Heavy- and Light-Chain Edits Against a PqqD Family Protein: Worked Trials

Target, PqqD family protein from Hoeflea: MTLDPQSRFKLSDKATFRSVGDNGVILNTATGQIYSCNSTAEAFLRHMDGHRDLGETADAVCGEFDIEREVLLSDLEELLTYLQSEGVLDHIDAEH
Starting antibody Fv, heavy chain (H:) then light chain (L:), each numbered sequentially from its first residue: VH: EVKLEESGGGLVQPGGSMKLSCATSGFTFSDRIMDWVRQSPEKGLEWVAEIQNKDNNYATYYAESVKGRFTISRDDSKRRVYLQMNTLRAEDTGIYYCTGHMLIRPALAYWGQGTLVTVSA VL: DVVMTQTPLSLPVSLGNQASISCRSSQSLQDDYGSNYLHWYLQKPGQSPKLLIYKASNRASGVPDRFSGSGSGTDFTLKISRVEAEDLGVYFCSQSLQYPYTFGSGTKLEIK

Folding the sequences together gives this model.
Amino acid sequence: MTLDPQSRFKLSDKATFRSVGDNGVILNTATGQIYSCNSTAEAFLRHMDGHRDLGETADAVCGEFDIEREVLLSDLEELLTYLQSEGVLDHIDAEH
Amino acid sequence: EVKLEESGGGLVQPGGSMKLSCATSGFTFSDRIMDWVRQSPEKGLEWVAEIQNKDNNYATYYAESVKGRFTISRDDSKRRVYLQMNTLRAEDTGIYYCTGHMLIRPALAYWGQGTLVTVSA
Amino acid sequence: DVVMTQTPLSLPVSLGNQASISCRSSQSLQDDYGSNYLHWYLQKPGQSPKLLIYKASNRASGVPDRFSGSGSGTDFTLKISRVEAEDLGVYFCSQSLQYPYTFGSGTKLEIK
Repeated sequence: MTLDPQSRFKLSDKATFRSVGDNGVILNTATGQIYSCNSTAEAFLRHMDGHRDLGETADAVCGEFDIEREVLLSDLEELLTYLQSEGVLDHIDAEH
Repeated sequence: EVKLEESGGGLVQPGGSMKLSCATSGFTFSDRIMDWVRQSPEKGLEWVAEIQNKDNNYATYYAESVKGRFTISRDDSKRRVYLQMNTLRAEDTGIYYCTGHMLIRPALAYWGQGTLVTVSA
Repeated sequence: DVVMTQTPLSLPVSLGNQASISCRSSQSLQDDYGSNYLHWYLQKPGQSPKLLIYKASNRASGVPDRFSGSGSGTDFTLKISRVEAEDLGVYFCSQSLQYPYTFGSGTKLEIK
């Protein structure tokens, strides 16, 4: 819960994401590293369209899974922190 | 809040059996890779076993010292991890921790408080 | 198995001073992409280990910025810039590059 729920994120220009069935794959084009994403991470990434914040992303994923929002927010925060540290996500500054 | 709580430890004689359980909450359990790690004064921290998530067909891995004697398993509907320990030896004595990986690995990010297993005549 | 060697085994420091702990592995912990699968944990008295640093230099959530990790390959260092009383305990390094995962023997940080 250390991230602002109104934070927004997008894929780095040096990363690509593809859904593969219920799962996902991220390629870091700068390093060549591949990240295998489980179904929850895939859903988070699919709903991160550059306009949704963390809260809205969690709400969208809640609509697809029968999982508590607090659990999803916790997992989302961990995921985004890790992927940002890997250079595959960028934080988008909010205007407010 | 992520919580891991081990149970089932206690005193057991050499050659005996024991089953540890780990109750989890606060994260998406079905996606997590889960491990057991034990700690003793003689050997320090020692990795014991790992069970992969559903996407990796629940594949299991074991330390050589426990292969054939220990079985790690999980129940995703109950959000629990288990360690069945058979043919226990004195060197299996220690505190057993349930652990969970970060959502996309690299490290064991979550640890329970541990349960003591004592193997003694 | 990858052997993890920590030095020193005991480290007395005064509050507010810097502490530095070394971890050396018997094999490189660096993967093909340059990531080092070396992690640091703190076990406070009476508690289980807690993750401090993952992949050599990344702080886990909630870990103060006075903790920093560095190094690559086989040689790694954990630094605490200003030791506080809450930093007491045993520090472990660990590798997760290959099975079995292995841990160092620990460094006991003592306030003096």

The structures and the rankings below are all computed, not measured, and only experiments could confirm them.

Trial 1. The starting design is the first running best. Three edits are made together: H:p.Asp55Gly in CDR-H2, H:p.Tyr110Gly in CDR-H3 and L:p.Ser61Ala in CDR-L2. How does the variant rank?
Prediction: it ranks far lower, and the starting design stays the running best. Before the edits, H:Tyr110 hydrogen-bonds to target Glu78 and rests against it, while H:Asp55 and L:Ser61 make only marginal contact. The variant has no reliable modelled binding mode, so its new contacts cannot be read. Losing the tyrosine's ring and hydroxyl probably matters, but the trial cannot separate the three edits.

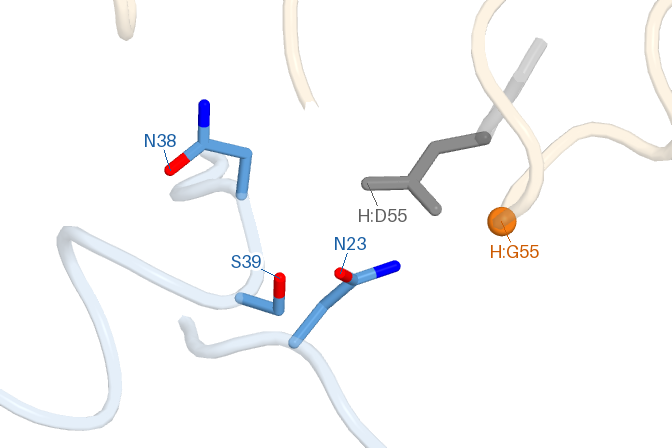
Close-up of H:p.Asp55Gly with target Asn23, Asn38 and Ser39; the old side chain is gray, the new one orange and the target residues blue. Dashes in these pictures mark polar contacts in a single prediction; a bond that most other predictions lack is treated as absent in the text.

Trial 2. One edit in CDR-H1: H:p.Thr28Asn. Does a larger polar side chain help here?
Prediction: the variant ranks lower and is not kept. H:Thr28 hydrogen-bonds to target Asp75 through both its side chain and its backbone. H:Asn28 keeps the backbone bond, but its side chain now bonds to target Thr40 and lies against target Ile67. A polar amide is probably a poor match for that greasy isoleucine.

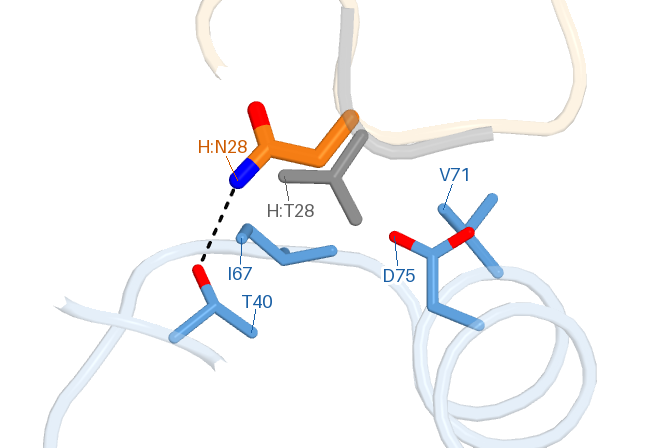
Close-up of H:p.Thr28Asn with target Thr40, Ile67, Val71 and Asp75.

Trial 3. Three edits arrive at once: H:p.Thr28Phe in CDR-H1, H:p.Asp55Met in CDR-H2 and H:p.Leu103Gln in CDR-H3. Where does the combination land?
Prediction: it ranks higher and becomes the running best. H:Phe28 gives up the side-chain bond to target Asp75, keeps the backbone one, and packs against target Thr40, Phe65 and Ile67. H:Met55 turns a marginal contact into packing on target Asn23, Ser36, Cys37 and Asn38. H:Gln103 trades packing on target Leu79 for side-chain hydrogen bonds to target Asn38 and the backbone of target Asp75, while its own backbone still bonds to target Glu78. H:Asp31 also gains a bond to target Ser39. Added nonpolar contact at 28 and 55 plausibly helps, though the three edits share the credit.

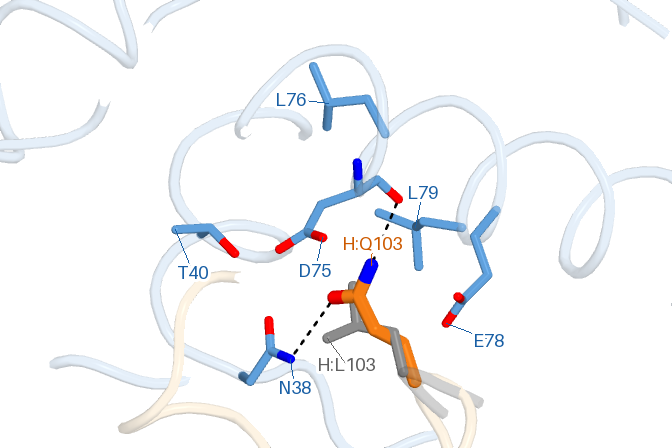
Close-up of H:p.Leu103Gln with target Asn38, Thr40, Asp75, Leu76, Glu78 and Leu79.

Trial 4. The next variant carries H:p.Gly26Glu in CDR-H1, L:p.Tyr33Gly in CDR-L1 and L:p.Tyr54Glu in the light-chain framework. How does it compare with the running best?
Prediction: far lower, so all three edits are dropped. In the running best, L:Tyr33 packs on target Gly32 and Gln33, L:Tyr54 packs on target Tyr82, and H:Gly26 sits at the margin near target Val71 and Asp75. The model finds no dependable placement for the variant. Removing two aromatic contacts and adding two negative charges to a site with several acidic residues may all contribute; no single edit can be blamed.

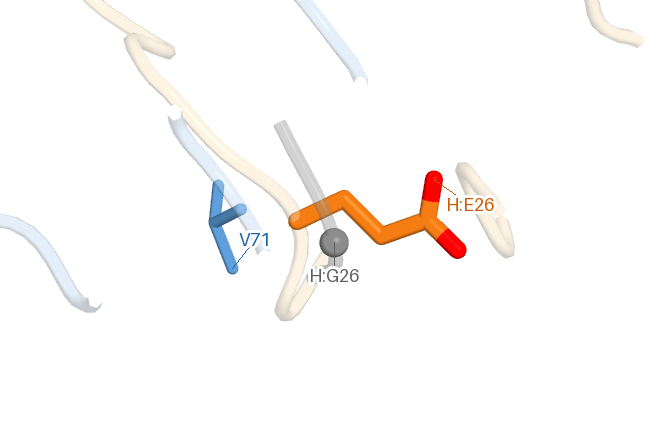
Close-up of H:p.Gly26Glu, laid onto the earlier design's pose, with target Val71.

Trial 5. Two edits pair up: H:p.Phe27Glu in CDR-H1 and H:p.Tyr110Arg in CDR-H3. What happens to the ranking?
Prediction: it falls far below the running best, which is unchanged. H:Phe27 has only slight contact with target Val71 and Asp75, and H:Tyr110 hydrogen-bonds to target Glu78. Again no trustworthy pose emerges. H:Glu27 would bring a negative charge near target Asp75, a likely source of repulsion. H:Arg110 has the opposite charge to target Glu78, so charge alone offers no case against it, and its share of the loss is unknown.

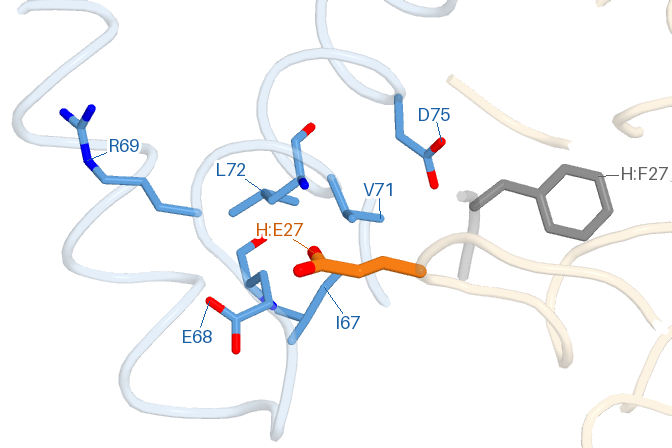
Close-up of H:p.Phe27Glu, laid onto the earlier design's pose, with target Ile67, Glu68, Arg69, Val71, Leu72 and Asp75.

Trial 6. A single edit in CDR-H3, H:p.Ile104Leu, keeps the side chain nonpolar and the same size but changes its branching. Does that matter?
Prediction: yes, the variant ranks higher and becomes the running best. H:Ile104 packs on target Leu79 and Tyr82; H:Leu104 keeps both and adds target Cys37. Nearby, H:Asp31 now packs on target Ser39 and H:Gln103 on target Glu78 and Leu79, while H:Pro106 loses target Tyr82. Leucine's shape seems to suit this nonpolar patch better.

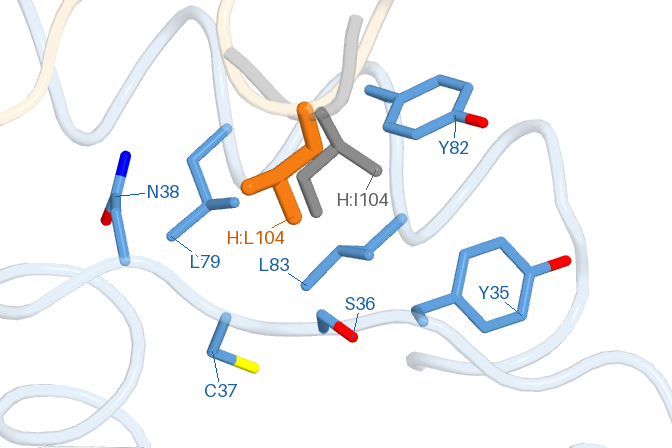
Close-up of H:p.Ile104Leu with target Tyr35, Ser36, Cys37, Asn38, Leu79, Tyr82 and Leu83.

Trial 7. The edits are H:p.Phe27Leu in CDR-H1, H:p.Asn53Glu in CDR-H2 and H:p.Leu104Trp in CDR-H3. Does the bulkier residue at 104 come with a better rank?
Prediction: no, the variant ranks far lower and is set aside. H:Trp104 actually touches more of the target: Tyr35, Ser36, Cys37, Ala41, Leu79, Tyr82 and Leu83, plus a hydrogen bond to the backbone of Ser36. H:Met55 gains target Ser36 too. But H:Asp31 loses its packing on target Ser39 and its bond to that residue's backbone, and H:Gln103 loses target Glu78. H:Leu27 keeps only slight contact with target Val71, and H:Glu53 has no lasting contact. Tryptophan's bulk may disturb its neighbours, but the three edits are not separated.

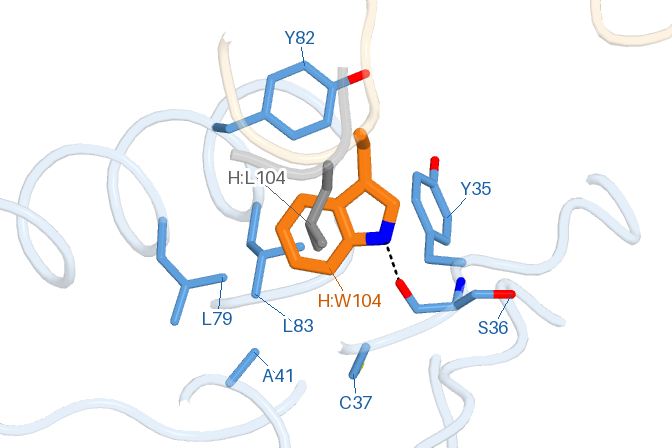
Close-up of H:p.Leu104Trp with target Tyr35, Ser36, Cys37, Ala41, Leu79, Tyr82 and Leu83.

Trial 8. In CDR-H1, H:p.Asp31Val stands alone. Can a nonpolar side chain serve at this position?
Prediction: the variant ranks far lower, and the aspartate stays. H:Asp31 hydrogen-bonds to the side chains and backbones of target Ser39 and Thr40, and packs on target Asn38 and Ser39. Valine's side chain cannot form hydrogen bonds, which probably explains much of the fall; the variant's own pose is too uncertain to show more.

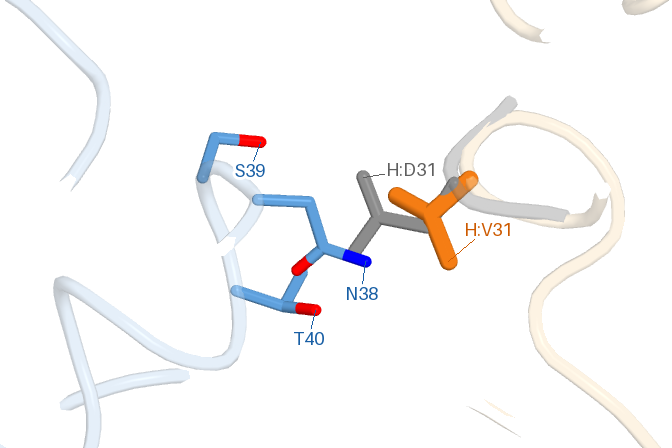
Close-up of H:p.Asp31Val with target Asn38, Ser39 and Thr40.

Trial 9. Two CDR-H3 edits come together: H:p.Arg105Ile and H:p.Ala107Ile. Is a charged residue worth more than a nonpolar one at 105?
Prediction: the isoleucine pair ranks higher and becomes the running best. H:Arg105 forms a salt bridge with target Glu78 and packs on target Tyr82; H:Ile105 keeps only the packing. Position 107 has no steady target contact before or after. H:Met102 gains packing on target Glu78 and Tyr82, while H:Gln103 loses target Glu78 and L:Lys55 its hydrogen bond to target Tyr82. Isoleucine is a reasonable nonpolar partner for the tyrosine ring, but the contacts do not fully explain a gain that costs a salt bridge.

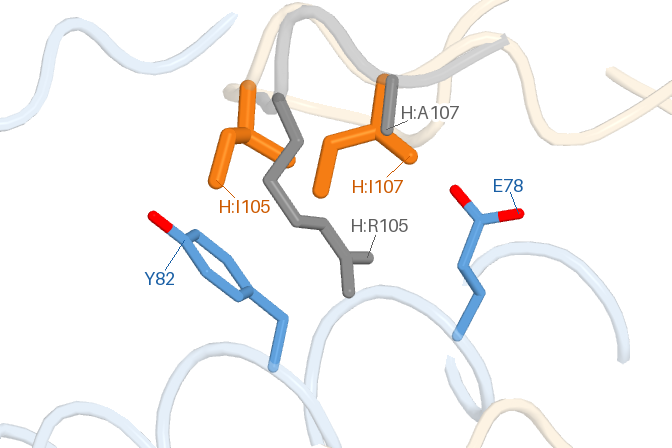
Close-up of H:p.Arg105Ile and H:p.Ala107Ile with target Glu78 and Tyr82.

Trial 10. H:p.Phe28Thr returns one CDR-H1 position to its starting residue, with everything else in the running best unchanged. How much does the ranking move?
Prediction: a great deal; the variant ranks far lower, and phenylalanine stays. H:Thr28 recovers its side-chain bond to target Asp75 and keeps the backbone one, but the packing on target Thr40, Phe65 and Ile67 is gone. H:Asp31 also loses its contacts with target Ser39, though L:Tyr54 gains packing on target Tyr82. The lost aromatic packing is the likely reason.

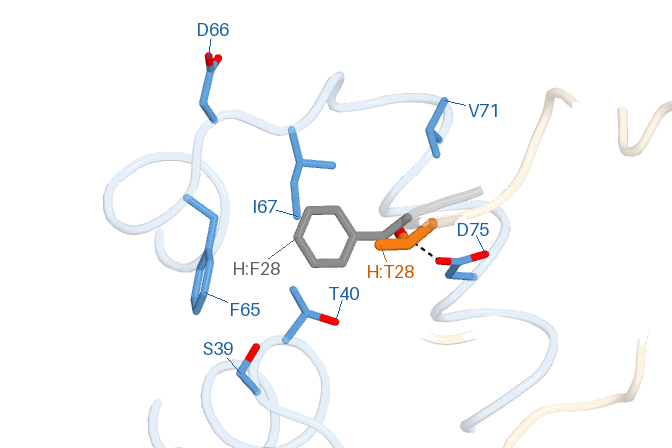
Close-up of H:p.Phe28Thr with target Ser39, Thr40, Phe65, Asp66, Ile67, Val71 and Asp75.

Trial 11. On the light chain, L:p.Tyr37His changes one CDR-L1 residue. Is the ranking sensitive to it?
Prediction: hardly; the variant ranks level with the running best, which is retained. L:Tyr37 only grazes target Gln33, and L:His37 has no steady contact. With so little contact to lose, an even result is unsurprising.

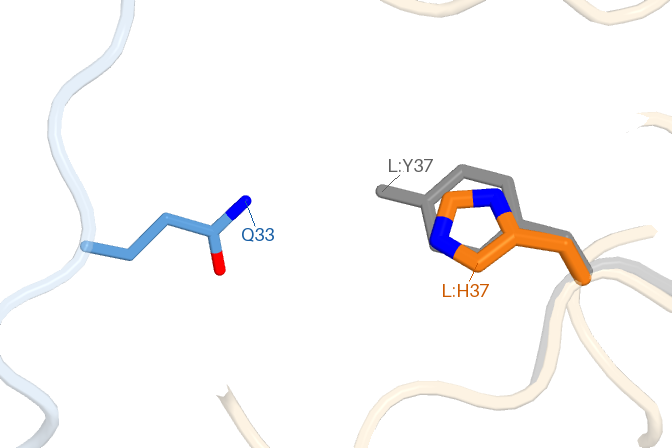
Close-up of L:p.Tyr37His with target Gln33.

Trial 12. Three edits combine: H:p.Asp31Asn in CDR-H1, H:p.Leu104Met in CDR-H3 and L:p.Tyr33His in CDR-L1. Do they shift the balance?
Prediction: the variant ranks about level, and the running best is kept. H:Asn31 still hydrogen-bonds to target Ser39 and Thr40, adds target Asn38, and loses its bonds to the target backbone. H:Met104 keeps target Cys37, Leu79 and Tyr82 and adds Tyr35 and Leu83. L:His33 packs on target Gly32 and Gln33 and bonds to the backbone of target Thr31, and L:Lys55 regains its bond to target Tyr82. Similar chemistry at each position fits the level result, though opposing effects could also cancel.

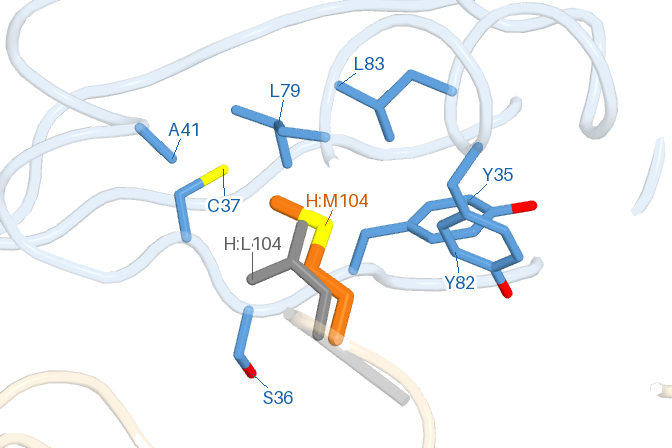
Close-up of H:p.Leu104Met with target Tyr35, Ser36, Cys37, Ala41, Leu79, Tyr82 and Leu83.

Trial 13. H:p.Ile105Trp puts a large aromatic ring into CDR-H3. Does the extra surface pay?
Prediction: it does not; the variant ranks lower, and isoleucine stays. H:Trp105 still packs on target Tyr82 and adds Glu86. H:Gln103 gains target Glu78 and Tyr82, and H:Leu104 gains Leu83 but loses Cys37. H:Met102 and H:Tyr110 both lose packing on target Glu78. The larger side chain may cost more in its neighbours' contacts than it adds.

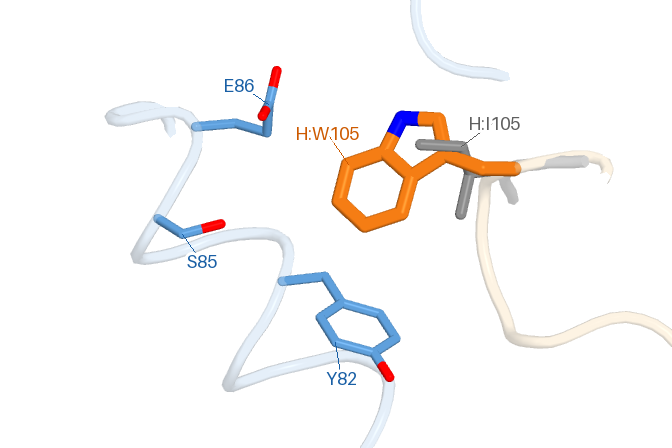
Close-up of H:p.Ile105Trp with target Tyr82, Ser85 and Glu86.

Trial 14. H:p.Phe28Thr appears again, now with H:p.Gln103Glu in CDR-H3. What does the pair do?
Prediction: it ranks far lower and is not carried forward. H:Phe28 loses its established packing, and H:Gln103 had bonded through its side chain to target Asn38 and the backbone of target Asp75. No convincing complex is modelled for the pair. A negative charge at 103, near target Asp75 and Glu78, is probably unwelcome, but threonine at 28 already ranks far lower alone, so the glutamate's own effect stays open.

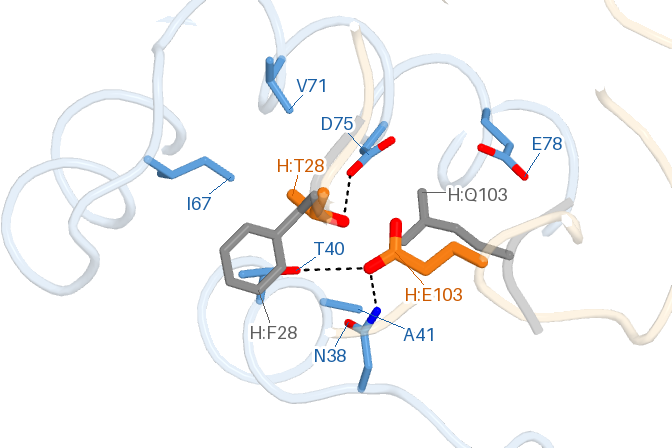
Close-up of H:p.Gln103Glu and H:p.Phe28Thr with target Asn38, Thr40, Ala41, Ile67, Val71, Asp75 and Glu78.

Trial 15. The edits are H:p.Phe27Asp in CDR-H1, and H:p.Leu104Ala and H:p.Ile105Val in CDR-H3. Can smaller nonpolar residues hold the CDR-H3 contacts?
Prediction: this combination ranks far lower, and the running best stands. H:Leu104 packs on target Cys37, Leu79 and Tyr82, and H:Ile105 on target Tyr82; the variant's placement is too unsure to show what remains. Alanine offers much less nonpolar surface than leucine, and H:Asp27 adds a negative charge near target Asp75. Either could contribute, and neither is isolated.

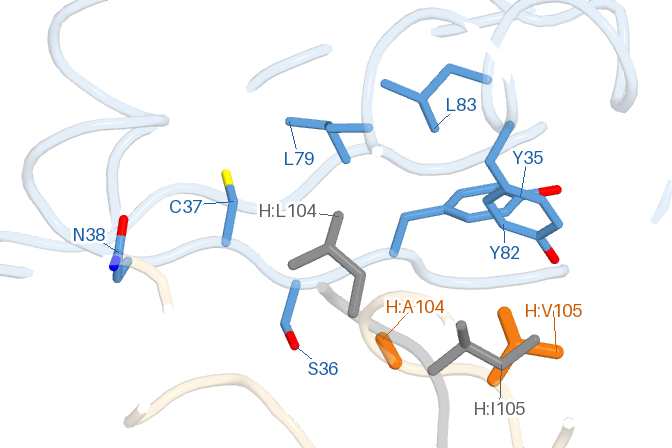
Close-up of H:p.Leu104Ala and H:p.Ile105Val with target Tyr35, Ser36, Cys37, Asn38, Leu79, Tyr82 and Leu83.

The overall best is the design from trial 9, which is predicted to rank far higher than the start. It carries H:p.Thr28Phe, H:p.Asp55Met, H:p.Leu103Gln, H:p.Ile104Leu, H:p.Arg105Ile and H:p.Ala107Ile.

Final design, heavy chain then light chain: VH: EVKLEESGGGLVQPGGSMKLSCATSGFFFSDRIMDWVRQSPEKGLEWVAEIQNKMNNYATYYAESVKGRFTISRDDSKRRVYLQMNTLRAEDTGIYYCTGHMQLIPILAYWGQGTLVTVSA VL: DVVMTQTPLSLPVSLGNQASISCRSSQSLQDDYGSNYLHWYLQKPGQSPKLLIYKASNRASGVPDRFSGSGSGTDFTLKISRVEAEDLGVYFCSQSLQYPYTFGSGTKLEIK

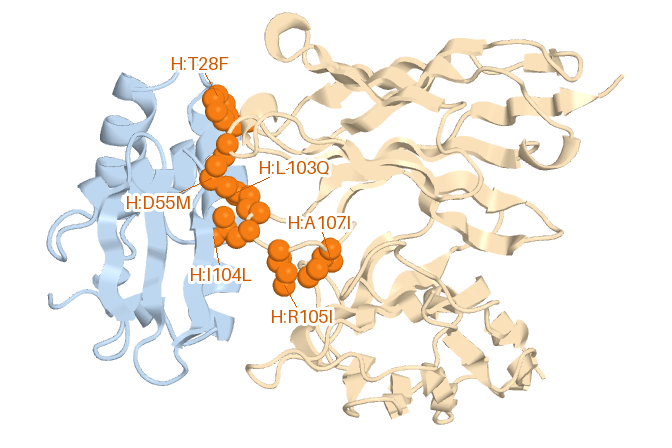
The whole final complex, with the target pale blue, the binder pale orange, and the side chains that differ from the start shown as orange spheres.

What does this target want from a binder? The predictions favor a heavy chain that combines nonpolar packing with well-placed polar contacts. Position 28 wants phenylalanine against target Thr40, Phe65 and Ile67; threonine in its place ranks far lower. Position 31 wants a hydrogen-bonding side chain for target Ser39 and Thr40: aspartate serves, asparagine seems tolerated in company, and valine does not serve. Position 104 wants a mid-sized, flexible nonpolar residue: leucine ranks above isoleucine, and methionine looks acceptable. Position 105 prefers isoleucine to tryptophan.

Other lessons are less certain because the edits came in groups. Methionine at 55 and glutamine at 103 belong to a favorable set. Replacing H:Tyr110 or H:Phe27 features only in variants that rank far lower, so keeping both is prudent. H:Arg32 and L:Lys55 are never edited, but their salt bridges, to target Asp75 and Glu78 and to target Glu86, suit an acidic surface. On the light chain, position 37 appears tolerant, and histidine at 33 seems acceptable.

What to avoid follows with the same caution: new negative charges near target Asp75 and Glu78, loss of the packing at 28, and the assumption that a bigger side chain is better. Tryptophan reaches more of the target at both 104 and 105, yet neither variant ranks higher.